# Fitting a nanobody to a bacterial DUF2508 family protein

The nanobody studied here covers a helical surface of a bacterial DUF2508 family protein, where aromatic and aliphatic side chains lie among polar and charged ones.

Target sequence: MIFSGKKRNPPKREEFLKNALKETQKSFENAYKGLENVDDPDLIDLFIYEINAANLRYKVLLRDIKNSETGKT

Starting nanobody: EVQLVESGGGLVQAGGFLRLSCELRGSTLITINSAWFRQAPGKEREFVAGMVNFPFPAEFVKGRFTISRDNAKSTVYLQMSSLKPEDTAIYFCARALSSSGNRRGVFTFYWGRGTQVTVSS

The predicted pose of the binder on its target:
């Protein structure tokens, strides 16, 4: 984030979306890391639900990024 | 018995191509998600690419490796291109399946035994 002037520049929609994509990828990878050493069925379920949610979030974010690049918002 | 069987590894020159396969045997359960990991000697296992209904490559392989699937064959693929010596590792398939009995959870998670990929310079 680059701040300039009297007001802090709000994050541009594109920058916000790209940061959200980065966080989504991190959560996806962290959930797989959780599965490396787990035996507990509840934790296995938790991590697999997190993986699926993150993959869906990734898909939504990519769609929003493409729409932002084409100006269709 | 549920087994993940990887194949397609081998020795290849830098810049080359390989396609890894991960076949599910011993089950007709629905695959919930799939992933490829790799582990080089002396390093920790690292995520390469994953897929639920949409491919999600790790940033360091974006544009070079593509995860895909063929549901009729119960098989997940990793298409590898522009291979580099630093891609040398054992590649492991991982798949989450729906649990058929809902005995202790909704899902089960399996690792394959791995397939060696060696990229010579």

All structures and outcomes here are computed rather than measured, with each mutation's effect deduced from how a structure predictor rates the interface. Residues are numbered sequentially along each chain, without an antibody numbering scheme. Mutations are always in the nanobody, and each design is compared with the reference, the best design so far, beginning with the starting sequence.

## 1. Phe107 to Asn and Phe109 to Glu

In CDR3, Phe107 rests against the target's Asp45, Ile48 and Tyr49 and hydrogen-bonds to Asp45 through its backbone, while Phe109 touches target Tyr32 and Leu35. What happens with Asn at 107 and Glu at 109?

Predicted binding is sharply reduced, and no reliable pose emerges. Polar groups probably make poor partners for these largely hydrophobic patches, though the two effects cannot be separated.

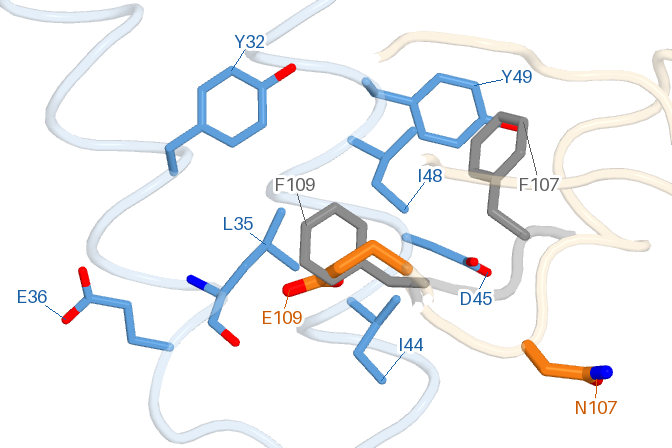
Phe107 to Asn and Phe109 to Glu, overlaid on the earlier pose near target Tyr32, Leu35, Asp45, Ile48 and Tyr49, with old side chains gray, new ones orange and target residues blue. The close-ups each come from a single predicted structure, whose polar contacts are dashed; a bond that most other predictions lack is treated as absent in the text.

## 2. Thr108 to Val

Thr108 in CDR3 only grazes the target's Ile48. How does Val, similar in shape but lacking the hydroxyl, compare?

It ranks far lower, and the binder's placement becomes uncertain. So faint a contact does not explain this; the hydroxyl may help hold the loop in shape.

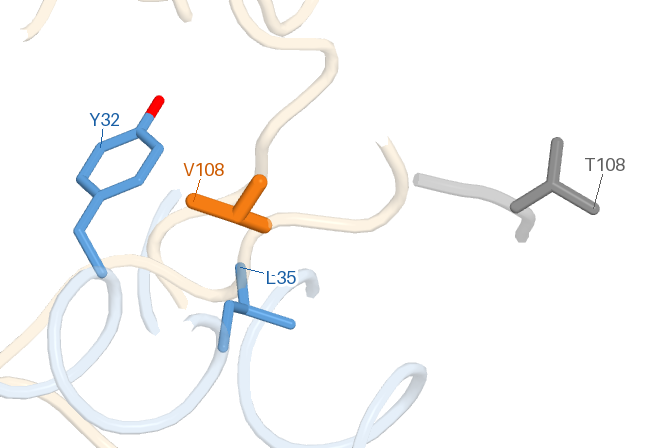
Thr108 to Val, overlaid on the earlier pose near target Tyr32 and Leu35.

## 3. Phe107 to Val

Val is hydrophobic like Phe107, but smaller. What does it do at the ring's site beside target Asp45, Ile48 and Tyr49?

Predicted affinity is lower. Val107 touches only Ile48, and both it and the neighboring Val106 lose their backbone hydrogen bonds to Asp45. The ring seems to seat this whole stretch of CDR3.

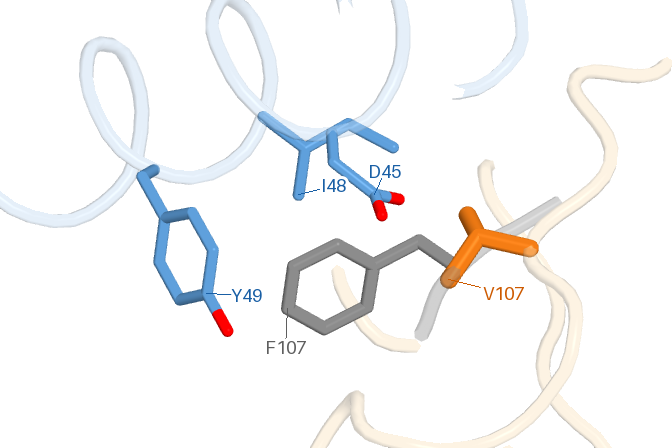
Phe107 to Val, with target Asp45, Ile48 and Tyr49.

## 4. Phe56 to Leu

Phe56 in CDR2 lies against the target's Gln25, Phe28 and Tyr58. What is the effect of Leu here?

Predicted binding is improved, and this design becomes the reference. Leu56 keeps the same partners, while the binder's Asn33 gains packing against target Tyr32. A smaller hydrophobic side chain may let the binder settle a little differently.

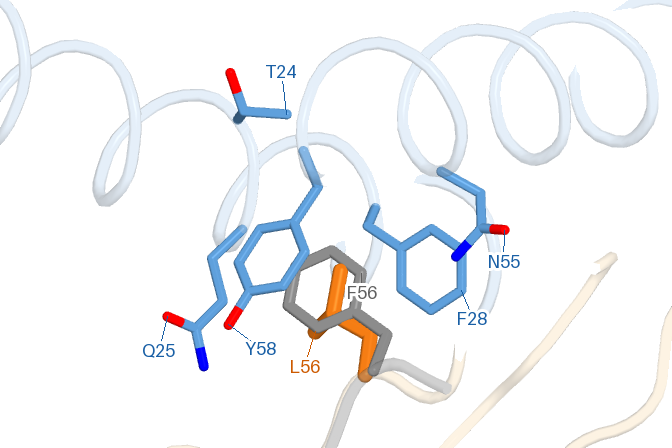
Phe56 to Leu, with target Gln25, Phe28 and Tyr58.

## 5. Val52 to Gly and Phe107 to Ile

Val52 in CDR2 touches the target's Asn52 and Asn55, with a backbone hydrogen bond to the latter, and Phe107 covers target Asp45, Ile48 and Tyr49. How do Gly52 and Ile107 fare together?

The pair is predicted to be strongly deleterious and yields no dependable pose. Gly may loosen CDR2, and Ile lacks the ring's broad face, but either could be responsible.

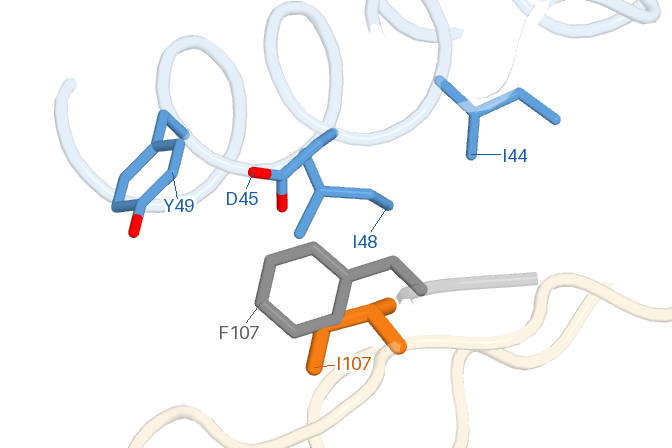
Phe107 to Ile, with target Asp45, Ile48 and Tyr49.

## 6. Phe107 to Gln

Gln offers a long, flexible side chain with a polar tip. What follows when it takes Phe107's place against target Asp45, Ile48 and Tyr49?

Predicted affinity is much lower. Only the Ile48 contact survives, and the backbone bond from 107 to Asp45 disappears. Length apparently cannot substitute for a flat aromatic surface.

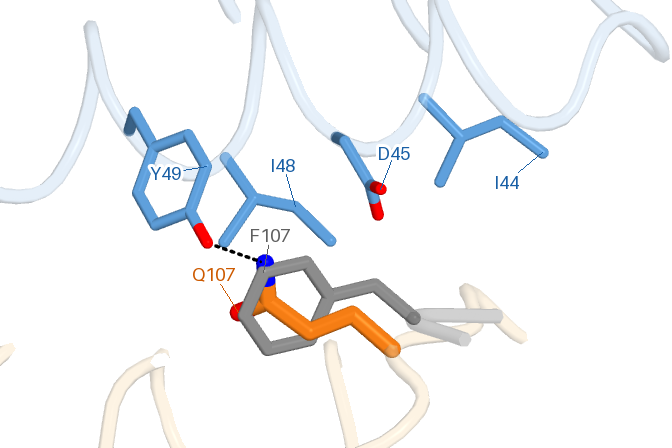
Phe107 to Gln, with target Asp45, Ile48 and Tyr49.

## 7. Pro57 to Asn

The backbone of Pro57 in CDR2 hydrogen-bonds to the target's Gln25. How does the complex respond to Asn?

The mutation is predicted to destabilize it. Asn57 has no consistent target partner, and the binder's Asn33 loses its packing against target Tyr32. Proline's rigidity plausibly keeps the loop positioned.

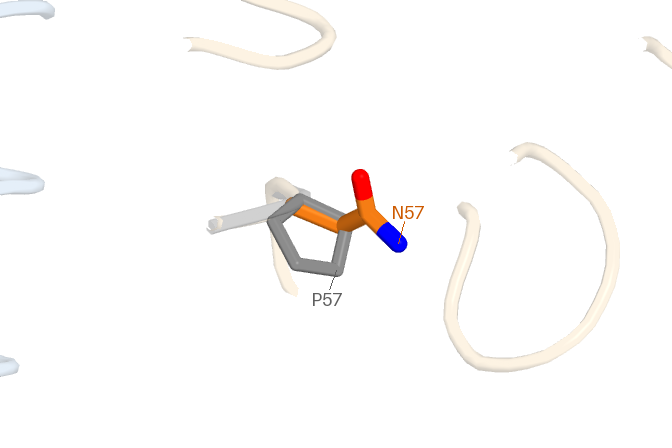
Pro57 to Asn, with the old binder overlaid on the new pose and no target residue close enough to draw.

## 8. Gly50 to Glu and Phe109 to Glu

Gly50 in CDR2 brushes the target's Phe28, and Phe109 contacts target Tyr32 and Leu35. What comes of placing Glu at both positions?

The design ranks far lower and has no well-defined pose. Burying carboxylates beside hydrophobic residues is probably costly. Both designs containing Glu109 fare badly, though neither tests it alone.

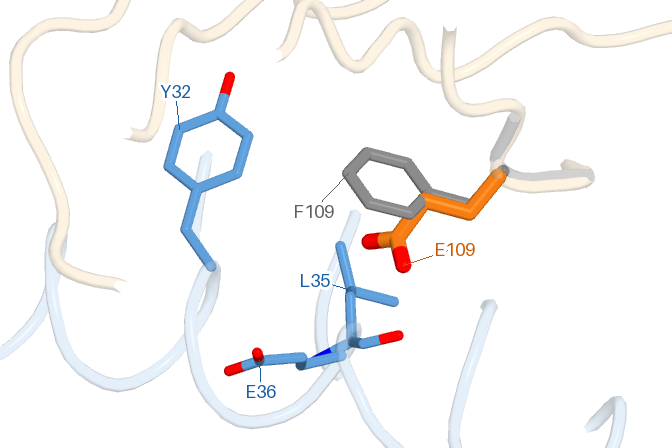
Phe109 to Glu, overlaid on the earlier pose near target Tyr32, Leu35 and Glu36.

## 9. Phe107 to Tyr

Tyr adds a hydroxyl to the ring that meets target Asp45, Ile48 and Tyr49. What difference does that make?

Predicted binding is essentially unchanged, so the reference keeps Phe107. Tyr preserves the same contacts, including the backbone bond to Asp45. Set beside Val and Gln, this suggests that the aromatic ring is what matters.

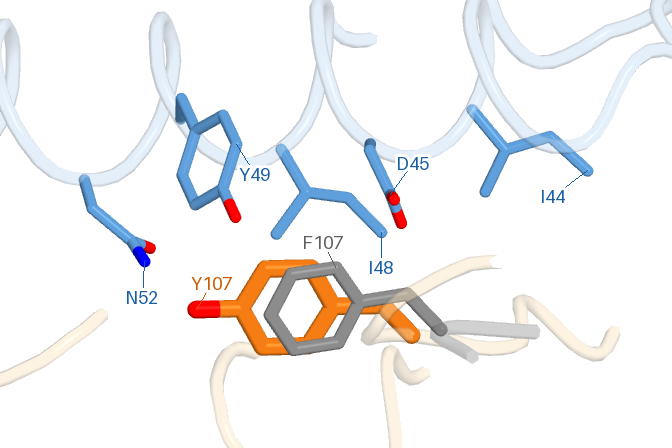
Phe107 to Tyr, with target Asp45, Ile48 and Tyr49.

## 10. Gly50 to Ala and Asn53 to Asp

In CDR2, Gly50 skims the target's Phe28, while the backbone of Asn53 hydrogen-bonds to target Asn55. What do a methyl at 50 and a negative charge at 53 bring?

Predicted binding is greatly reduced. Ala50 meets target Tyr32, but Asp53 only grazes target Asn55 and Lys59, and neither it nor Phe54 retains a backbone bond to Asn55. The binder's Asn33 and Phe47 also lose packing against target Tyr32 and Phe28, respectively. Either mutation may be displacing CDR2.

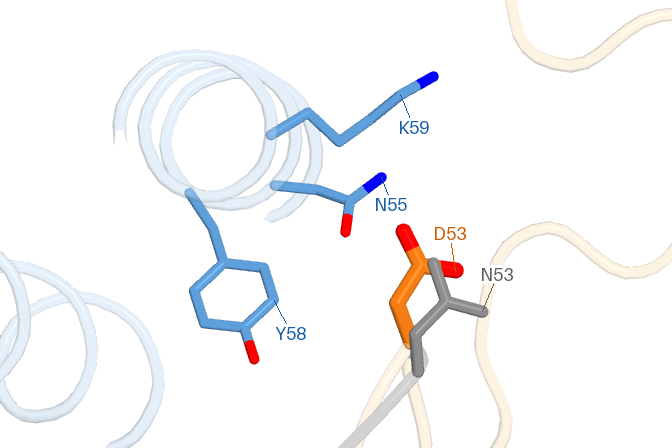
Asn53 to Asp near target Asn55, Tyr58 and Lys59, with the old binder overlaid on the new pose.

## 11. Asn53 to Thr

Thr is uncharged and branches close to the main chain. How does it perform in place of Asn53, whose backbone bonds to target Asn55?

It is predicted to be beneficial, and Thr53 joins Leu56 in the reference. The backbone bond persists, so the contacts offer no clear explanation. Branching might steady the loop.

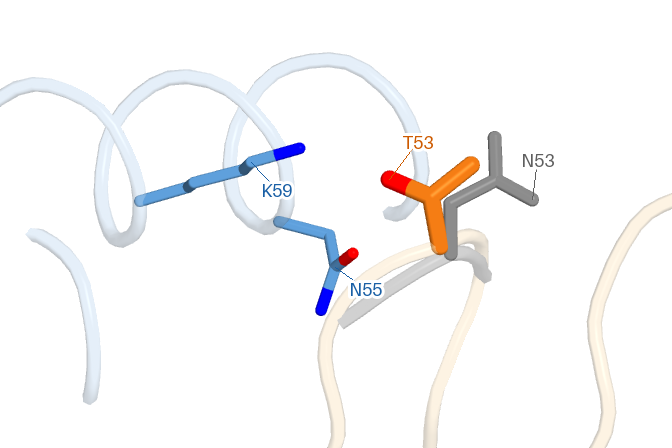
Asn53 to Thr, with target Asn55 and Lys59.

## 12. Asn33 to Leu and Leu56 to Phe

Asn33 in CDR1 hydrogen-bonds to the target's Tyr32 and Asn52 and touches its Tyr32 and Ile51. Leu56 contacts target Gln25, Phe28 and Tyr58. What results from Leu at 33 with Phe back at 56?

The combination ranks higher and becomes the reference. Leu33 gives up the hydrogen bonds and nestles against target Ile48 and Ile51, while Phe56 meets target Gln25, Phe28, Glu29 and Tyr32.

The framework contacts shift too. The binder's Arg45 and Phe47 gain hydrogen bonds to target Glu36, its Phe37 trades target Tyr32 for Leu35, and its Ser34 loses a backbone bond to Tyr32. Leucine plausibly suits the two isoleucines, but neither mutation can take sole credit, and the preference at 56 may depend on residue 33.

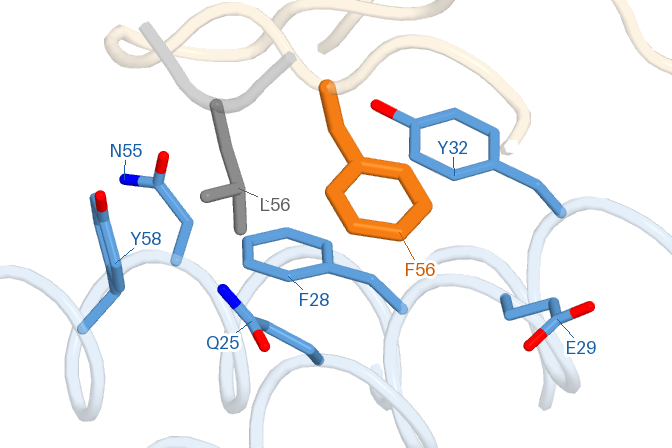
Leu56 to Phe, with target Gln25, Phe28, Glu29 and Tyr32.

## 13. Pro55 to Thr and Ala96 to Ile

The binder's Pro55 in CDR2 makes no lasting target contact, while Ala96 in CDR3 sits against target Ile48. How do Thr55 and Ile96 affect the complex?

They are predicted to destabilize it severely, leaving the pose unresolved. Ile may be too bulky at 96, or CDR2 may depend on its proline.

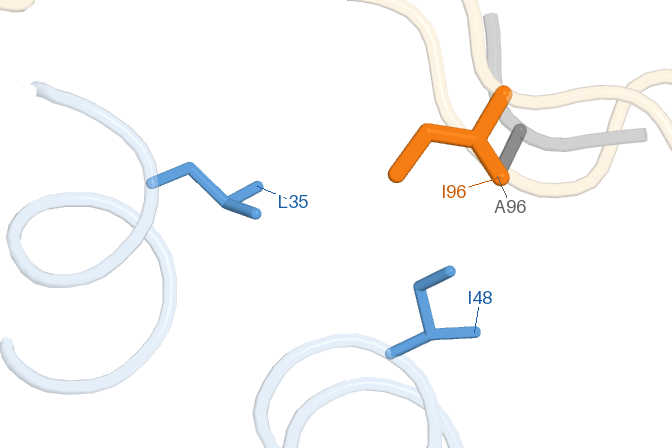
Ala96 to Ile, with target Leu35 and Ile48.

## 14. Phe54 to Val and Arg104 to Trp

Phe54 in CDR2 touches the target's Asn55, Tyr58, Lys59 and Leu62, with a backbone bond to Asn55. Arg104 in CDR3 touches target Pro41 and forms a salt bridge with Asp42. What happens with Val54 and Trp104?

Predicted affinity is lower. Val54 loses only Leu62, whereas Trp104 leaves Pro41 and Asp42 for target Tyr49. The binder's Arg103 and Gly105 gain contacts, but Val106 loses its backbone bond to target Asp45, and Leu33 swaps target Ile48 for Tyr32. Losing the salt bridge and rearranging CDR3 could account for the decline, though Val54 may contribute.

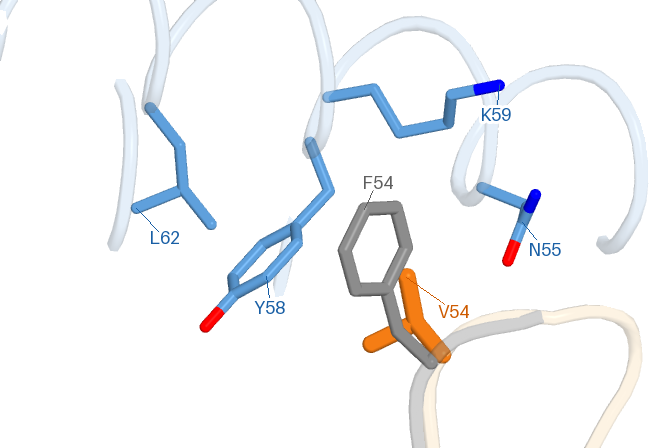
Phe54 to Val, with target Asn55, Tyr58, Lys59 and Leu62.

## 15. Ala35 to Arg

The binder's Ala35 in CDR1 makes only glancing contact with target Tyr32. What does a long, positively charged Arg do here?

Predicted binding is greatly reduced, and the binder adopts a different pose. Arg35 hydrogen-bonds to the backbone of target Leu35, Glu36 and Val38 and forms a salt bridge with Asp39. These links apparently cannot repay the loss of the original fit, which probably has no room for Arg.

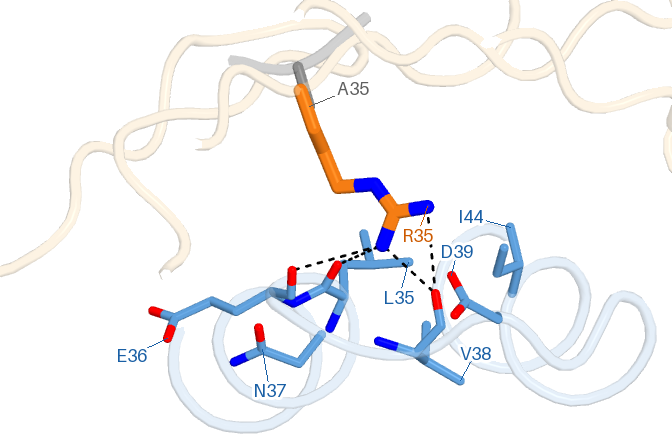
Ala35 to Arg near target Leu35, Glu36, Val38 and Asp39, with the old binder overlaid on the new pose.

## 16. Gly50 to Tyr and Ala96 to Tyr

Gly50 now lightly touches the target's Tyr32, and Ala96 contacts its Ile48. How does a design with Tyr at both positions rank?

It ranks far lower, with no trustworthy pose. Rings at such close quarters probably hold the proteins apart, although the blame cannot be assigned to either one.

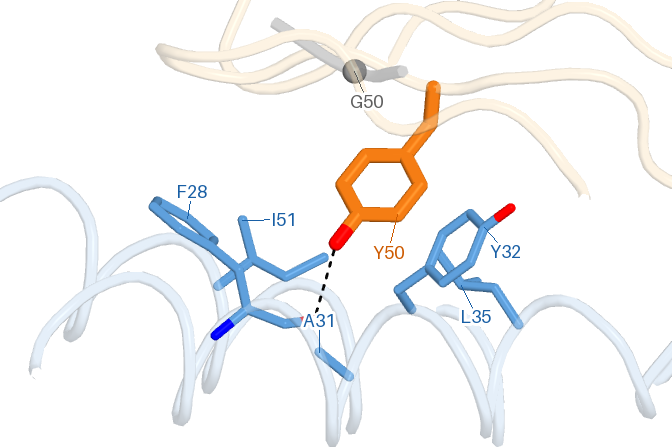
Gly50 to Tyr, with target Phe28, Tyr32, Leu35 and Ile51.

## 17. Phe54 to Ile

Phe54 spans the target's Asn55, Tyr58, Lys59 and Leu62. What changes with the branched, aliphatic Ile?

The mutation is predicted to be neutral, and the reference retains Phe54. Ile loses Leu62 but keeps the other partners and the backbone bond to Asn55, so the ring seems dispensable. Val54 made the same contacts, which points toward Trp104 in design 14 without proving it responsible.

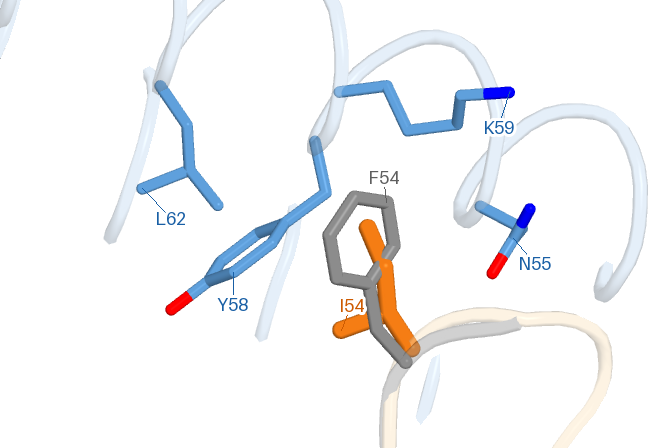
Phe54 to Ile, with target Asn55, Tyr58, Lys59 and Leu62.

## 18. Gly50 to Tyr and Val52 to Tyr

Gly50 lies just within reach of the target's Tyr32, and Val52 rests against target Asn55. What is the effect of Tyr at both CDR2 positions?

Predicted affinity is much lower, and the binder cannot be placed reliably. Crowding is a plausible cause. Every design replacing Gly50 fares badly, but each also carries a second mutation.

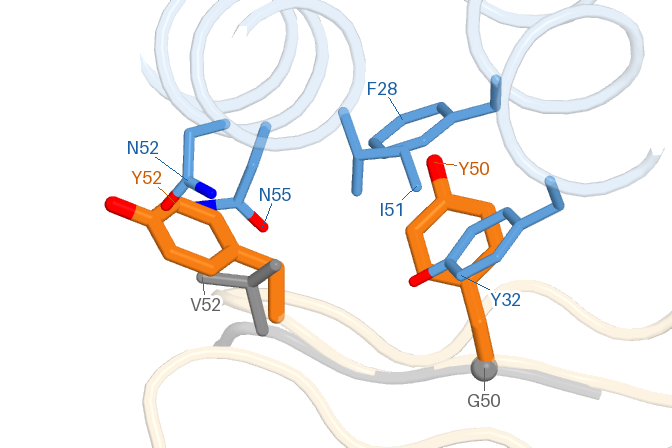
Val52 to Tyr and Gly50 to Tyr, overlaid on the earlier pose near target Phe28, Tyr32, Ile51, Asn52 and Asn55.

## What the predictions favor

Design 12 is the best overall, ranking far higher than the start, with a confidently predicted interface. Since position 56 returns to Phe, its net mutations are Asn33 to Leu and Asn53 to Thr.

Final nanobody: EVQLVESGGGLVQAGGFLRLSCELRGSTLITILSAWFRQAPGKEREFVAGMVTFPFPAEFVKGRFTISRDNAKSTVYLQMSSLKPEDTAIYFCARALSSSGNRRGVFTFYWGRGTQVTVSS

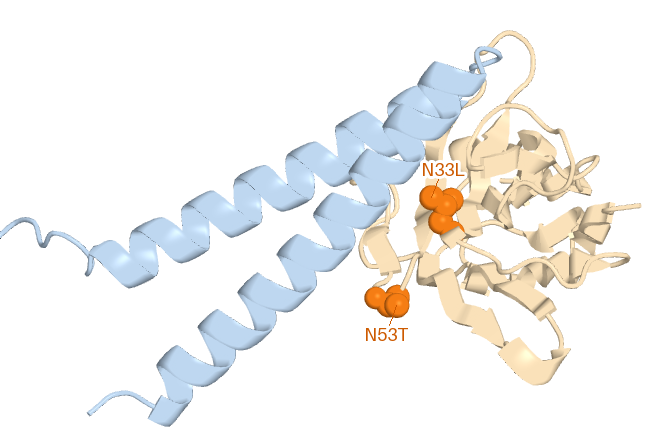
The final complex, with the target pale blue, the binder pale orange and side chains that differ from the start as orange spheres.

In CDR3, the predictions favor Phe or Tyr at 107 against target Asp45, Ile48 and Tyr49, with the backbones of 106 and 107 bonded to Asp45. They support keeping Thr108 and, less directly, Phe109 against target Leu35 and Ile44 and Arg104 paired with target Asp42.

In CDR2, they favor Thr53 and either Phe or Ile at 54, both positions bonding to target Asn55, along with Pro57. Position 56 suits a hydrophobic side chain beside target Phe28: Leu alongside Asn33, or Phe in the best design, where Leu33 meets target Ile48 and Ile51. The framework's Phe37, Arg45 and Phe47 complete the interface around target Tyr32, Leu35 and Glu36.

The predictions argue against nonaromatic residues at 107 and Arg at 35. On the weaker evidence of paired mutations, they also discourage larger side chains at 50 and 96, replacing Val52 with Gly or Tyr, and negative charge at 53 or 109.